The target is an OB-fold domain-containing protein from a Verrucomicrobiota bacterium; OB folds are compact β-barrels.

Target sequence: MKAASFAISVALWLLSPALSQAQQPVPVTEAGQHVGQDVLVHGTVENVQLQQDGNLRISFTETNQPDGFSALIVKGTGLDADPRLTFLPKHEMQLQGKVEMDGGRPEIKVTSRDQIVKPPEWQK

The binder is a designed miniprotein of 85 residues.

Starting design: DFEMKEEKKKEIEEFLVLGDFENLLDQYNRLSAMGFDVNSIEISPLGDNKLLEVSVDLNDDGEYEKIKFLAKVTEKGKIKVIKRL

Predicted structure:
Amino acid sequence: MKAASFAISVALWLLSPALSQAQQPVPVTEAGQHVGQDVLVHGTVENVQLQQDGNLRISFTETNQPDGFSALIVKGTGLDADPRLTFLPKHEMQLQGKVEMDGGRPEIKVTSRDQIVKPPEWQK
Amino acid sequence: DFEMKEEKKKEIEEFLVLGDFENLLDQYNRLSAMGFDVNSIEISPLGDNKLLEVSVDLNDDGEYEKIKFLAKVTEKGKIKVIKRL
């Protein structure tokens, strides 16, 4: 009759890992091409802004326009109180995360220190 | 109306110069505790050699105004405000 061939192991291919082991950094100017993807991005920090909602927004020199890529440090993570963020301007950084669109602006939400892969050498 | 805002700007400057701030959140919390209605605080480079521009966006009676300060990063990574720009 029917339906016997419908034994789908959907879980098998839903568990396929992303191939991110030897990931090359993507410049922040190209981050918008990777919406929905977990990528390693790099750029030069232009400014750090504490917004009224308590989040910290990191803007990059290469994308310093209203719809340019930015990193959003979520409030209450401990990173939002990290004094090393004071040294970020004028330094290159790398961060890992899923690129999302927020109001036409590509962003990566930073919720863990592990997402900051190559922090600036601000302590020295 | 801008003349009354000048006195407020001097008050903010005098308050900010008195203390070293751990980070932007610390600065926001202290300004808020003093009764300032802070919309945002932004740090950006000003020249080289650890000099920063600190931009404080304040809501004063329904009008937002940005007040900019020369600041530096101390050896301990704190924000030290030097003067208003």
């Amino acid at each position: 009759m029917k339906a016997a061939s419908f034994a789908i192991s959907v879980a098998l291919w839903l568990l396929s890992p992303a191939l991110s082991q030897a990931q090359q950094p993507v410049p922040v100017t190209e981050a918008g091409q990777h919406v929905g993807q977990d990528v390693l991005v790099h750029g030069t920090v232009e400014n750090v802004q504490l917004q009224q909602d308590g989040n910290l927004r990191i803007s990059f020199t290469e994308t310093n326009q209203p719809d340019g890529f930015s990193a959003l440090i979520v409030k209450g993570t401990g990173l939002d109180a990290d004094p090393r963020l004071t040294f970020l301007p004028k330094h290159e950084m790398q961060l890992q995360g899923k690129v999302e669109m927020d109001g036409g602006r590509p962003e990566i939400k930073v919720t863990s220190r592990d997402q900051i892969v190559k922090p600036p050498e601000w302590q020295k | 109306d801008f003349e009354m805002k000048e006195e407020k700007k001097k008050e903010i400057e005098e308050f900010l110069v008195l203390g070293d701030f751990e980070n932007l959140l610390d600065q926001y919390n202290r300004l808020s505790a003093m009764g300032f209605d802070v919309n945002s605080i932004e740090i950006s480079p000003l020249g080289d050699n650890k000099l920063l521009e600190v931009s404080v966006d304040l809501n004063d009676d329904g009008e937002y105004e940005k007040i900019k300060f020369l600041a530096k990063v101390t050896e301990k990574g704190k924000i030290k405000v030097i003067k208003r720009l």

Structures and outcomes alike here are a prediction model's view of the interface, not laboratory results.

In the modelled complex, the binder lays its strand 1 along a strand of the target. The backbones of binder N39, I41 and I43 hydrogen-bond with those of target Q52, L50 and V48. Between them, S40 and E42 reach target Q49, and E42 also hydrogen-bonds to N47. Beside this strand, L24 on helix 2 packs on target V48, Q49, L50 and L56, while Y28 packs on L50. N23, in the loop before that helix, hydrogen-bonds to the backbone of target A81. At the other edge, P45, L52, V73 and I79 lean on target residues T86, F87, P89 and K90. This is the first working design.

## L24D

What happens when the leucine at position 24, on helix 2, becomes an aspartate? The model predicts a large loss, and the working design stays as it is. L24 packs on target V48, Q49, L50 and L56; with D24 the model can't settle on a placement it trusts. A likely reason is that a charged side chain is a poor match for the greasy V48, L50 and L56.

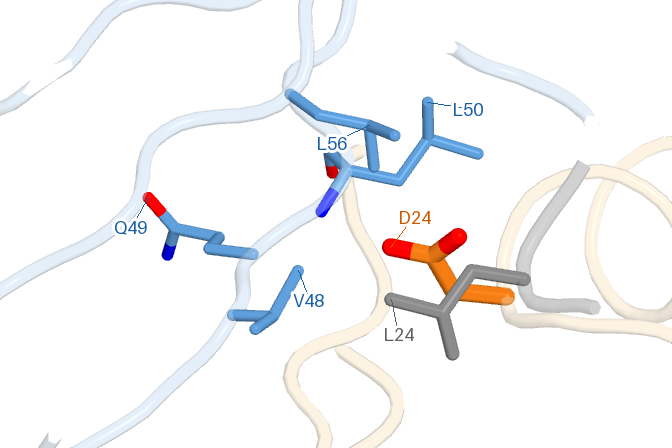
Close-up of L24D laid onto the starting design's pose, with the old side chain gray, the new one orange, and target residues V48, Q49, L50 and L56 blue. Only one of the repeated predictions is pictured each time, with dashes for its possible hydrogen bonds; the description keeps to bonds found in a majority of the models.

## E42L with G47A

Would strand 1 do better with a greasy residue at 42, if the loop glycine at 47 also becomes alanine? This candidate is far less likely to bind, by the model, and isn't carried forward. E42 hydrogen-bonds to target N47 and packs on N47 and Q49, whereas G47 has no steady contact. The pair yields no reliable pose. Leucine can't hydrogen-bond through its side chain to these polar neighbors, which may contribute, but the two mutations aren't separated.

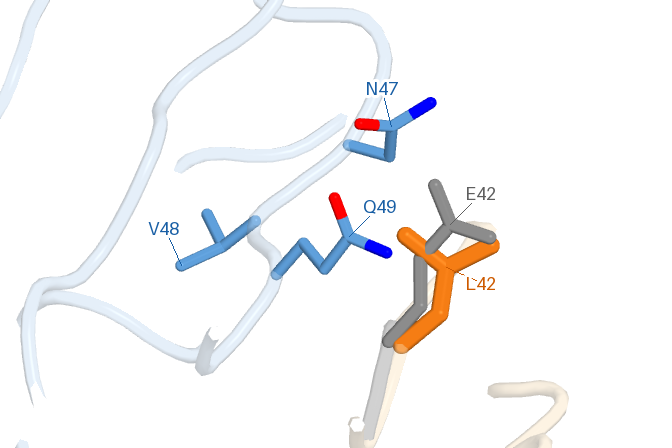
Close-up of E42L, with target residues N47, V48 and Q49.

## E42P with D48Y

What if position 42 takes a proline instead, and D48 in the nearby loop becomes tyrosine? Again a large predicted loss, so the working design is unchanged. E42's contacts with target N47 and Q49 have no dependable replacement, because the complex is no longer placed with confidence. D48 had no steady contact to lose. Proline generally fits poorly within a β-strand, a plausible cause here, though D48Y may share the blame.

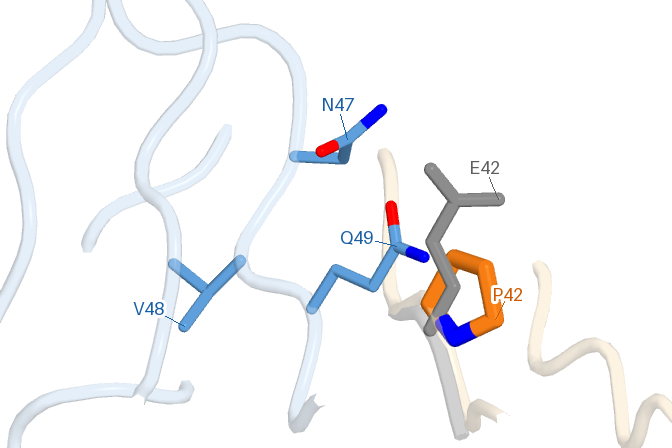
Close-up of E42P, with target residues N47, V48 and Q49.

## I41F with G47Y

Can strand 1 carry a phenylalanine at 41 while the loop glycine at 47 becomes tyrosine? Far less likely to bind, says the model, and the working design stands. I41 meets the target through its backbone, paired with L50, and G47 touches nothing steadily. The variant has no trustworthy pose. Both new side chains are much bulkier, so crowding is a reasonable guess, but the contacts can't say at which position.

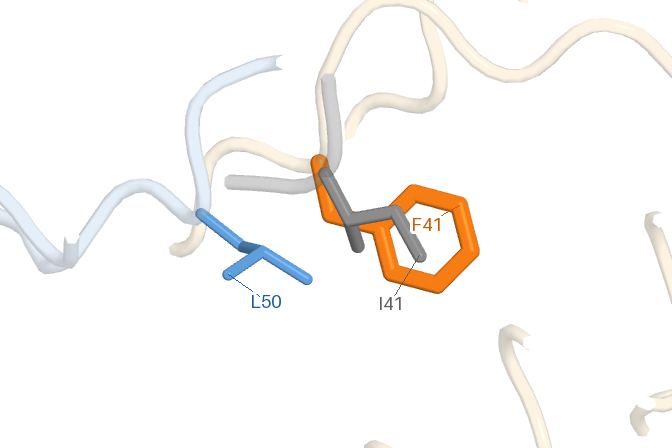
Close-up of I41F laid onto the working design's pose, with target residue L50.

## N39Q with T74E

How does the interface respond when N39 on strand 1 becomes glutamine and T74 on strand 3 becomes glutamate? This brings a predicted gain, and the candidate becomes the working design. Q39 keeps the backbone pairing with target Q52, and E74 only grazes F87, as T74 did. The new contact is elsewhere: binder D37 now hydrogen-bonds to Q52. That extra polar contact may help, but neither mutation can be credited alone.

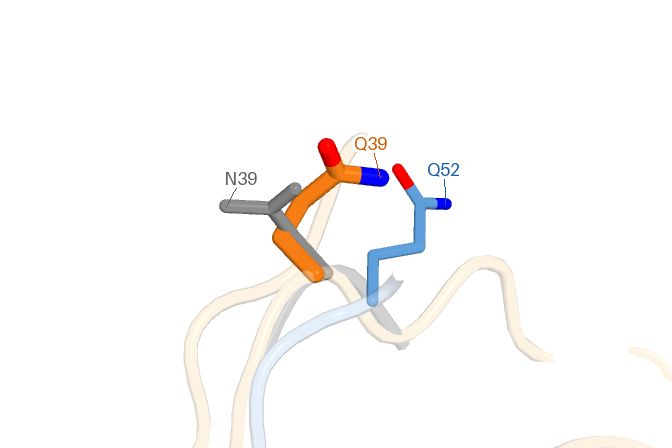
Close-up of N39Q, with target residue Q52.

## K78F

Does it matter if K78 on strand 4, which has no steady contact with the target, becomes phenylalanine? It does: a large predicted gain, and F78 is carried forward. F78 doesn't touch the target steadily either. Around it, L24 regains packing on target L56, L25 packs on A81, and E42 hydrogen-bonds to Q49, while I43 loses its packing on V48 and P89, and L52 its packing on P89. The gain belongs to this single mutation, but such mixed contact changes don't explain its size.

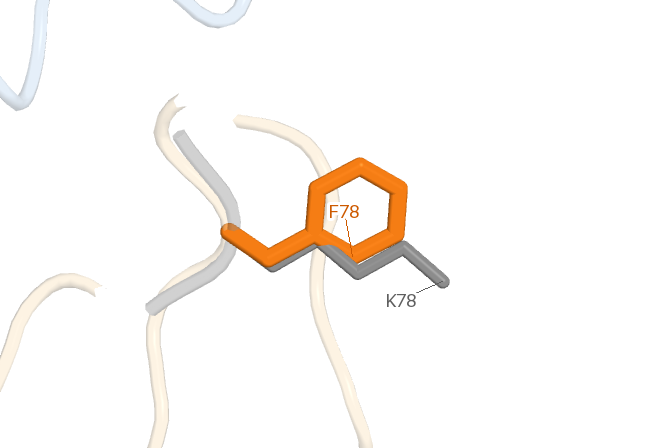
Close-up of K78F, with no target residue near enough to be drawn.

## P45F with Y64E

Could an aromatic ring at 45 on strand 1 serve better than proline, with Y64 in a loop changed to glutamate? The model expects a large loss, and the working design remains. F45 still packs on target P89 but trades K90 for H91. E64 loses the hydrogen bond Y64 made to Q52, and Q39's backbone pairing with Q52 goes too, along with L24's packing on L56 and L25's on A81. The wider loss of contacts fits the result, without showing which mutation causes it.

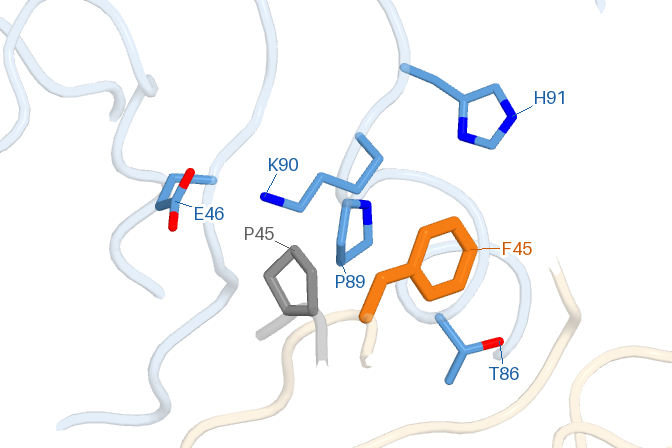
Close-up of P45F, with target residues E46, T86, P89, K90 and H91.

## N23D with L24A

What if two neighbors change together, N23 to aspartate and L24 to alanine? This candidate is far less likely to bind, by the model, and is set aside. N23 hydrogen-bonds to the backbone of target A81 and packs on it; L24 packs on V48, L50, L56 and T86. No confident arrangement replaces these. Alanine is much smaller than leucine and probably fills the greasy patch less well, though N23D may also do harm.

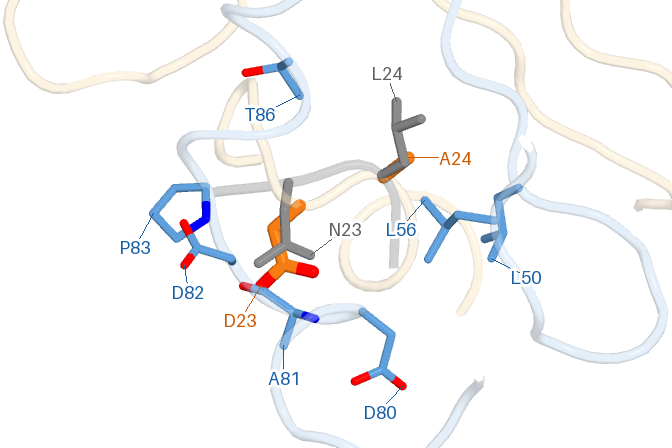
Close-up of N23D and L24A laid onto the working design's pose, with target residues L50, L56, D80, A81, D82, P83 and T86.

## K76S

Is the lysine at 76, in a loop at the interface's edge, free to become serine? Not by this prediction: the loss is large, and K76 stays. Yet K76 merely brushes target P83 and R84, and the S76 variant has no pose firm enough to compare. Such light contacts don't explain so large a drop.

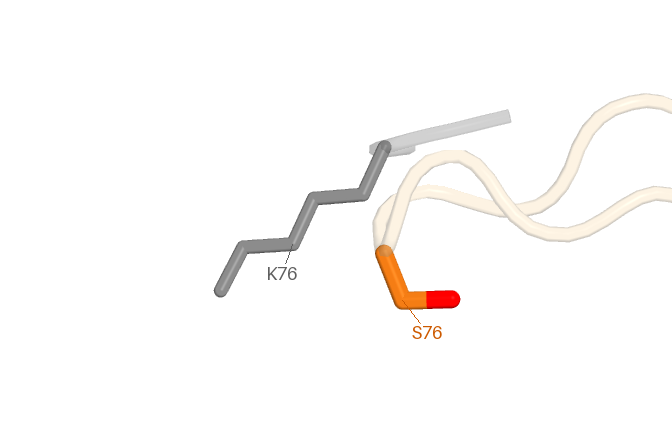
Close-up of K76S laid onto the working design's pose, with no target residue near enough to be drawn.

## N23Y with I43R

Would larger side chains help, with tyrosine at 23 and arginine at 43? A large predicted loss follows, leaving the working design in place. N23 holds the backbone of target A81, and I43 pairs its backbone with V48 while packing on T86. With both changed, the model finds no placement it trusts. Arginine's charge probably suits I43's packing role badly, but N23Y could matter as much.

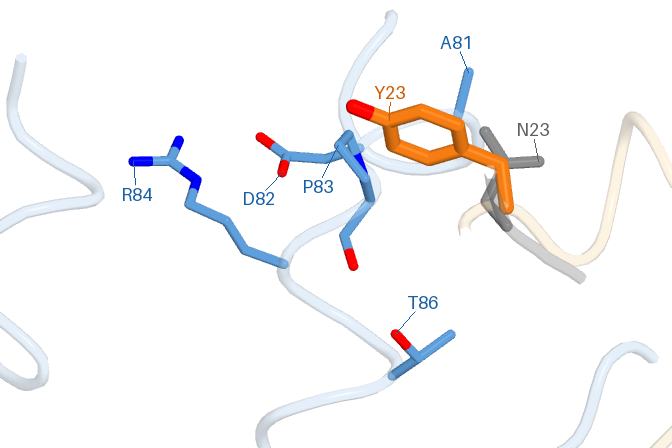
Close-up of N23Y laid onto the working design's pose, with target residues A81, D82, P83, R84 and T86.

## Q39N with K76D

What if position 39 returns to asparagine while K76 becomes aspartate? The candidate is much less likely to bind, by the model, and isn't adopted. N39 still pairs its backbone with target Q52, but D76 loses the light touch on P83 and R84. Elsewhere, L24 no longer packs on L56, and G77's backbone no longer hydrogen-bonds to T86. Reversing the charge at 76 may disturb this edge, though the mutations aren't tested apart.

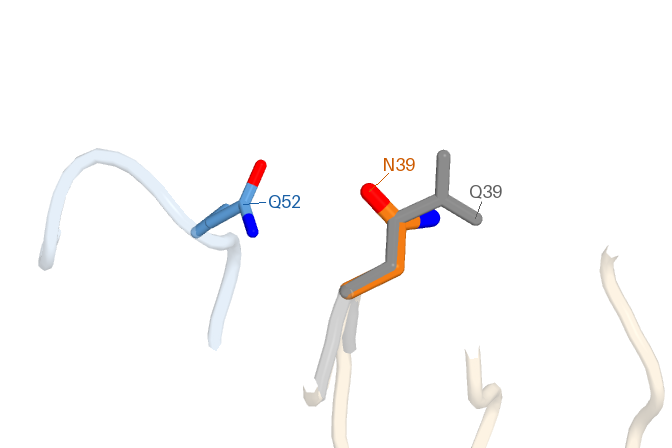
Close-up of Q39N, with target residue Q52.

## E22N with P45Y

Does tyrosine suit position 45, if E22 in the loop before helix 2 also becomes asparagine? The prediction is a large loss, so P45 and E22 stay. P45 packs on target P89 and K90; E22 only grazes P83. The variant gives no pose to rely on. Tyrosine's bulk may be hard to fit where the compact proline sits, but E22N can't be ruled out.

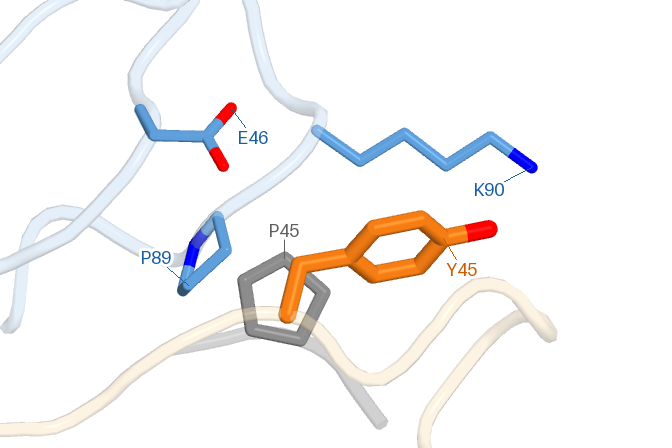
Close-up of P45Y, with target residues E46, P89 and K90.

## Y28R with E42K

Can two positions facing the target both turn positive, Y28 on helix 2 to arginine and E42 on strand 1 to lysine? Yes, with a predicted gain, and this becomes the working design. R28 still packs on target L50 and adds a hydrogen bond to the backbone of Q51. K42 gives up E42's hydrogen bond to Q49 but keeps packing on N47 and Q49. Q39 now packs on Q52, and I43 on V48. R28's added bond is a likely contributor, though the pair shares the credit.

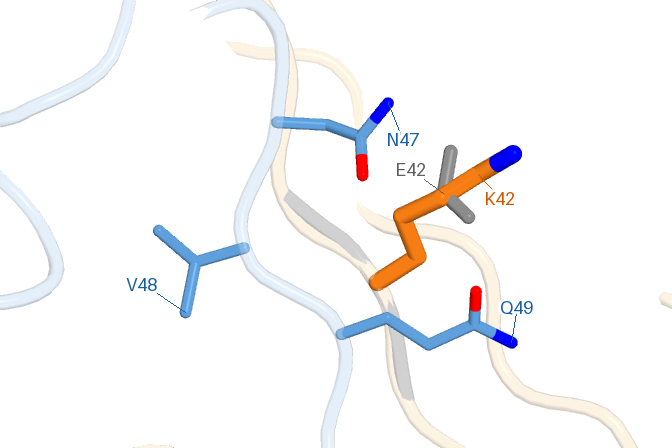
Close-up of E42K, with target residues N47, V48 and Q49.

## E7A with K76S

What follows if E7 on helix 1, far from any steady contact, becomes alanine and K76 becomes serine? A large predicted loss; the working design holds. Position 7 touches nothing steadily before or after, and S76 gives up K76's faint contact with target P83 and F87. That small change doesn't account for the drop.

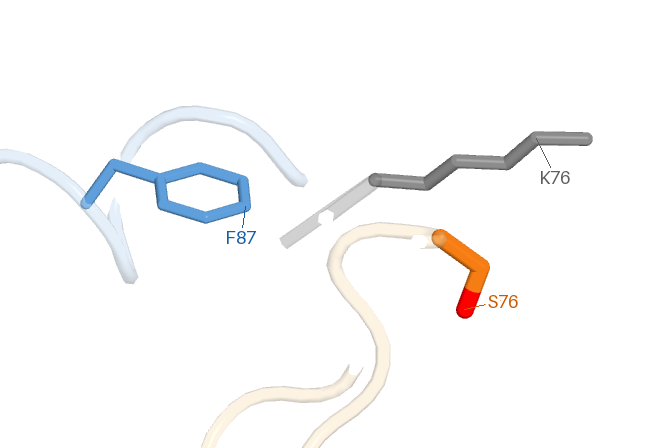
Close-up of K76S from the candidate with E7A, with target residue F87.

## E3F with K76S

And if K76S comes instead with E3F, also on helix 1? The model sees practically no change, so the working design is kept. F3, like E3, makes no steady contact, and S76 still brushes target P83 and F87 as K76 does. The nearly unchanged contacts at these positions agree with the level result.

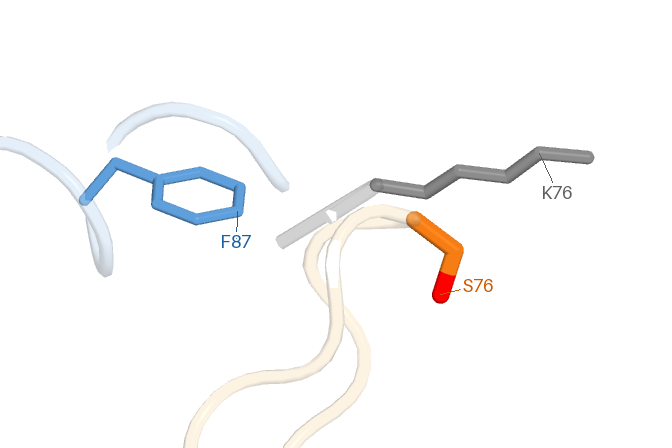
Close-up of K76S from the candidate with E3F, with target residue F87.

## K76S, alone again

How does K76S fare by itself now that R28 and K42 are in place? Much less likely to bind, by the model, and rejected. S76 loses the light touch on target P83 and F87, Q39 its packing on Q52, and I43 its packing on V48. E3F therefore seems to offset the harm in the model, but the contacts don't show how.

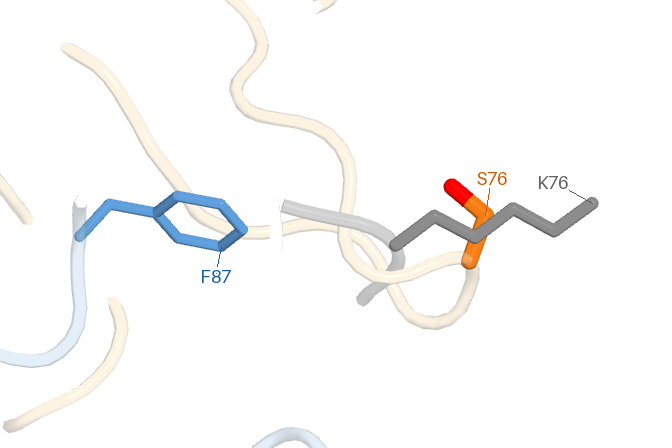
Close-up of K76S as a single mutation, with target residue F87.

## E7A, alone

Is E7A harmless on its own, given that position 7 doesn't meet the target? The model says no: a large predicted loss, and E7 stays. R28's hydrogen bond to the backbone of target Q51 disappears, as does Q39's packing on Q52. An indirect effect through the binder's own fold is possible, but the contacts don't establish it.

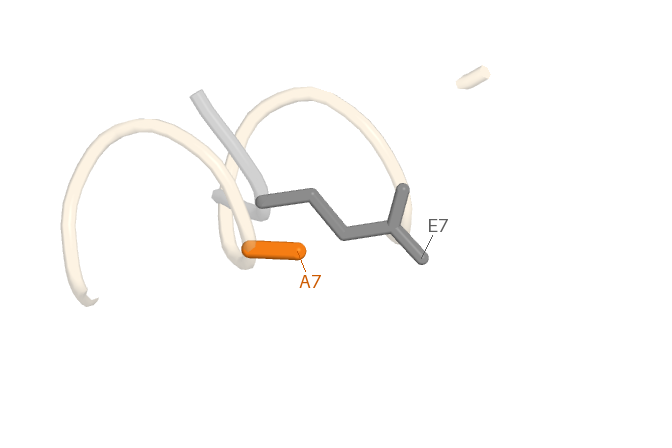
Close-up of E7A, with no target residue near enough to be drawn.

## What this target wants from a binder

The overall best is the design carrying N39Q, T74E, K78F, Y28R and E42K, with a large predicted gain over the start.

Final design: DFEMKEEKKKEIEEFLVLGDFENLLDQRNRLSAMGFDVQSIKISPLGDNKLLEVSVDLNDDGEYEKIKFLAKVEEKGFIKVIKRL

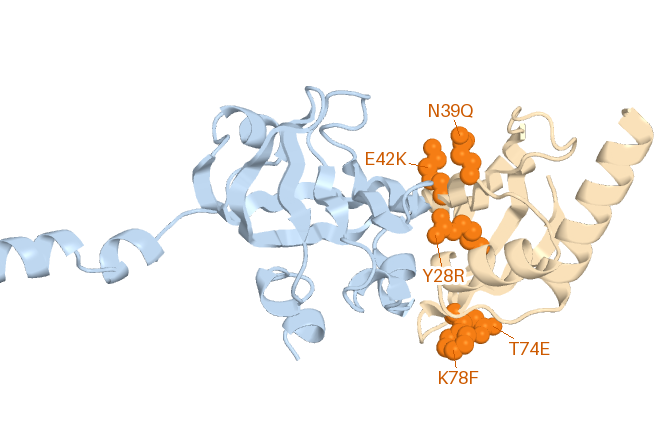
The whole final complex, with the target pale blue, the binder pale orange, and side chains that differ from the start as orange spheres.

The predictions favor a binder strand whose backbone pairs with target V48, L50 and Q52, through positions 43, 41 and 39. Position 24 wants a large greasy side chain against V48 and L50: aspartate alone is predicted to fail there, and alanine fails alongside N23D. Next to it, arginine at 28 can pack on L50 and reach the backbone of Q51. At 42, facing N47 and Q49, long charged side chains serve, with lysine in the best design; leucine and proline fare badly, each with a partner mutation.

Keeping N23 at the backbone of A81, a greasy residue at 43, and the compact P45 against P89 and K90 is the safer course, since every replacement tried there loses, though always in pairs. Glutamine at 39 belongs to a winning pair, but its own share is unknown.

Residues away from the interface also count. Phenylalanine at 78 brings a large predicted gain without touching the target, and E7A alone brings a large loss. K76 is best left as lysine: serine alone loses on two backgrounds, and only E3F is seen to offset it.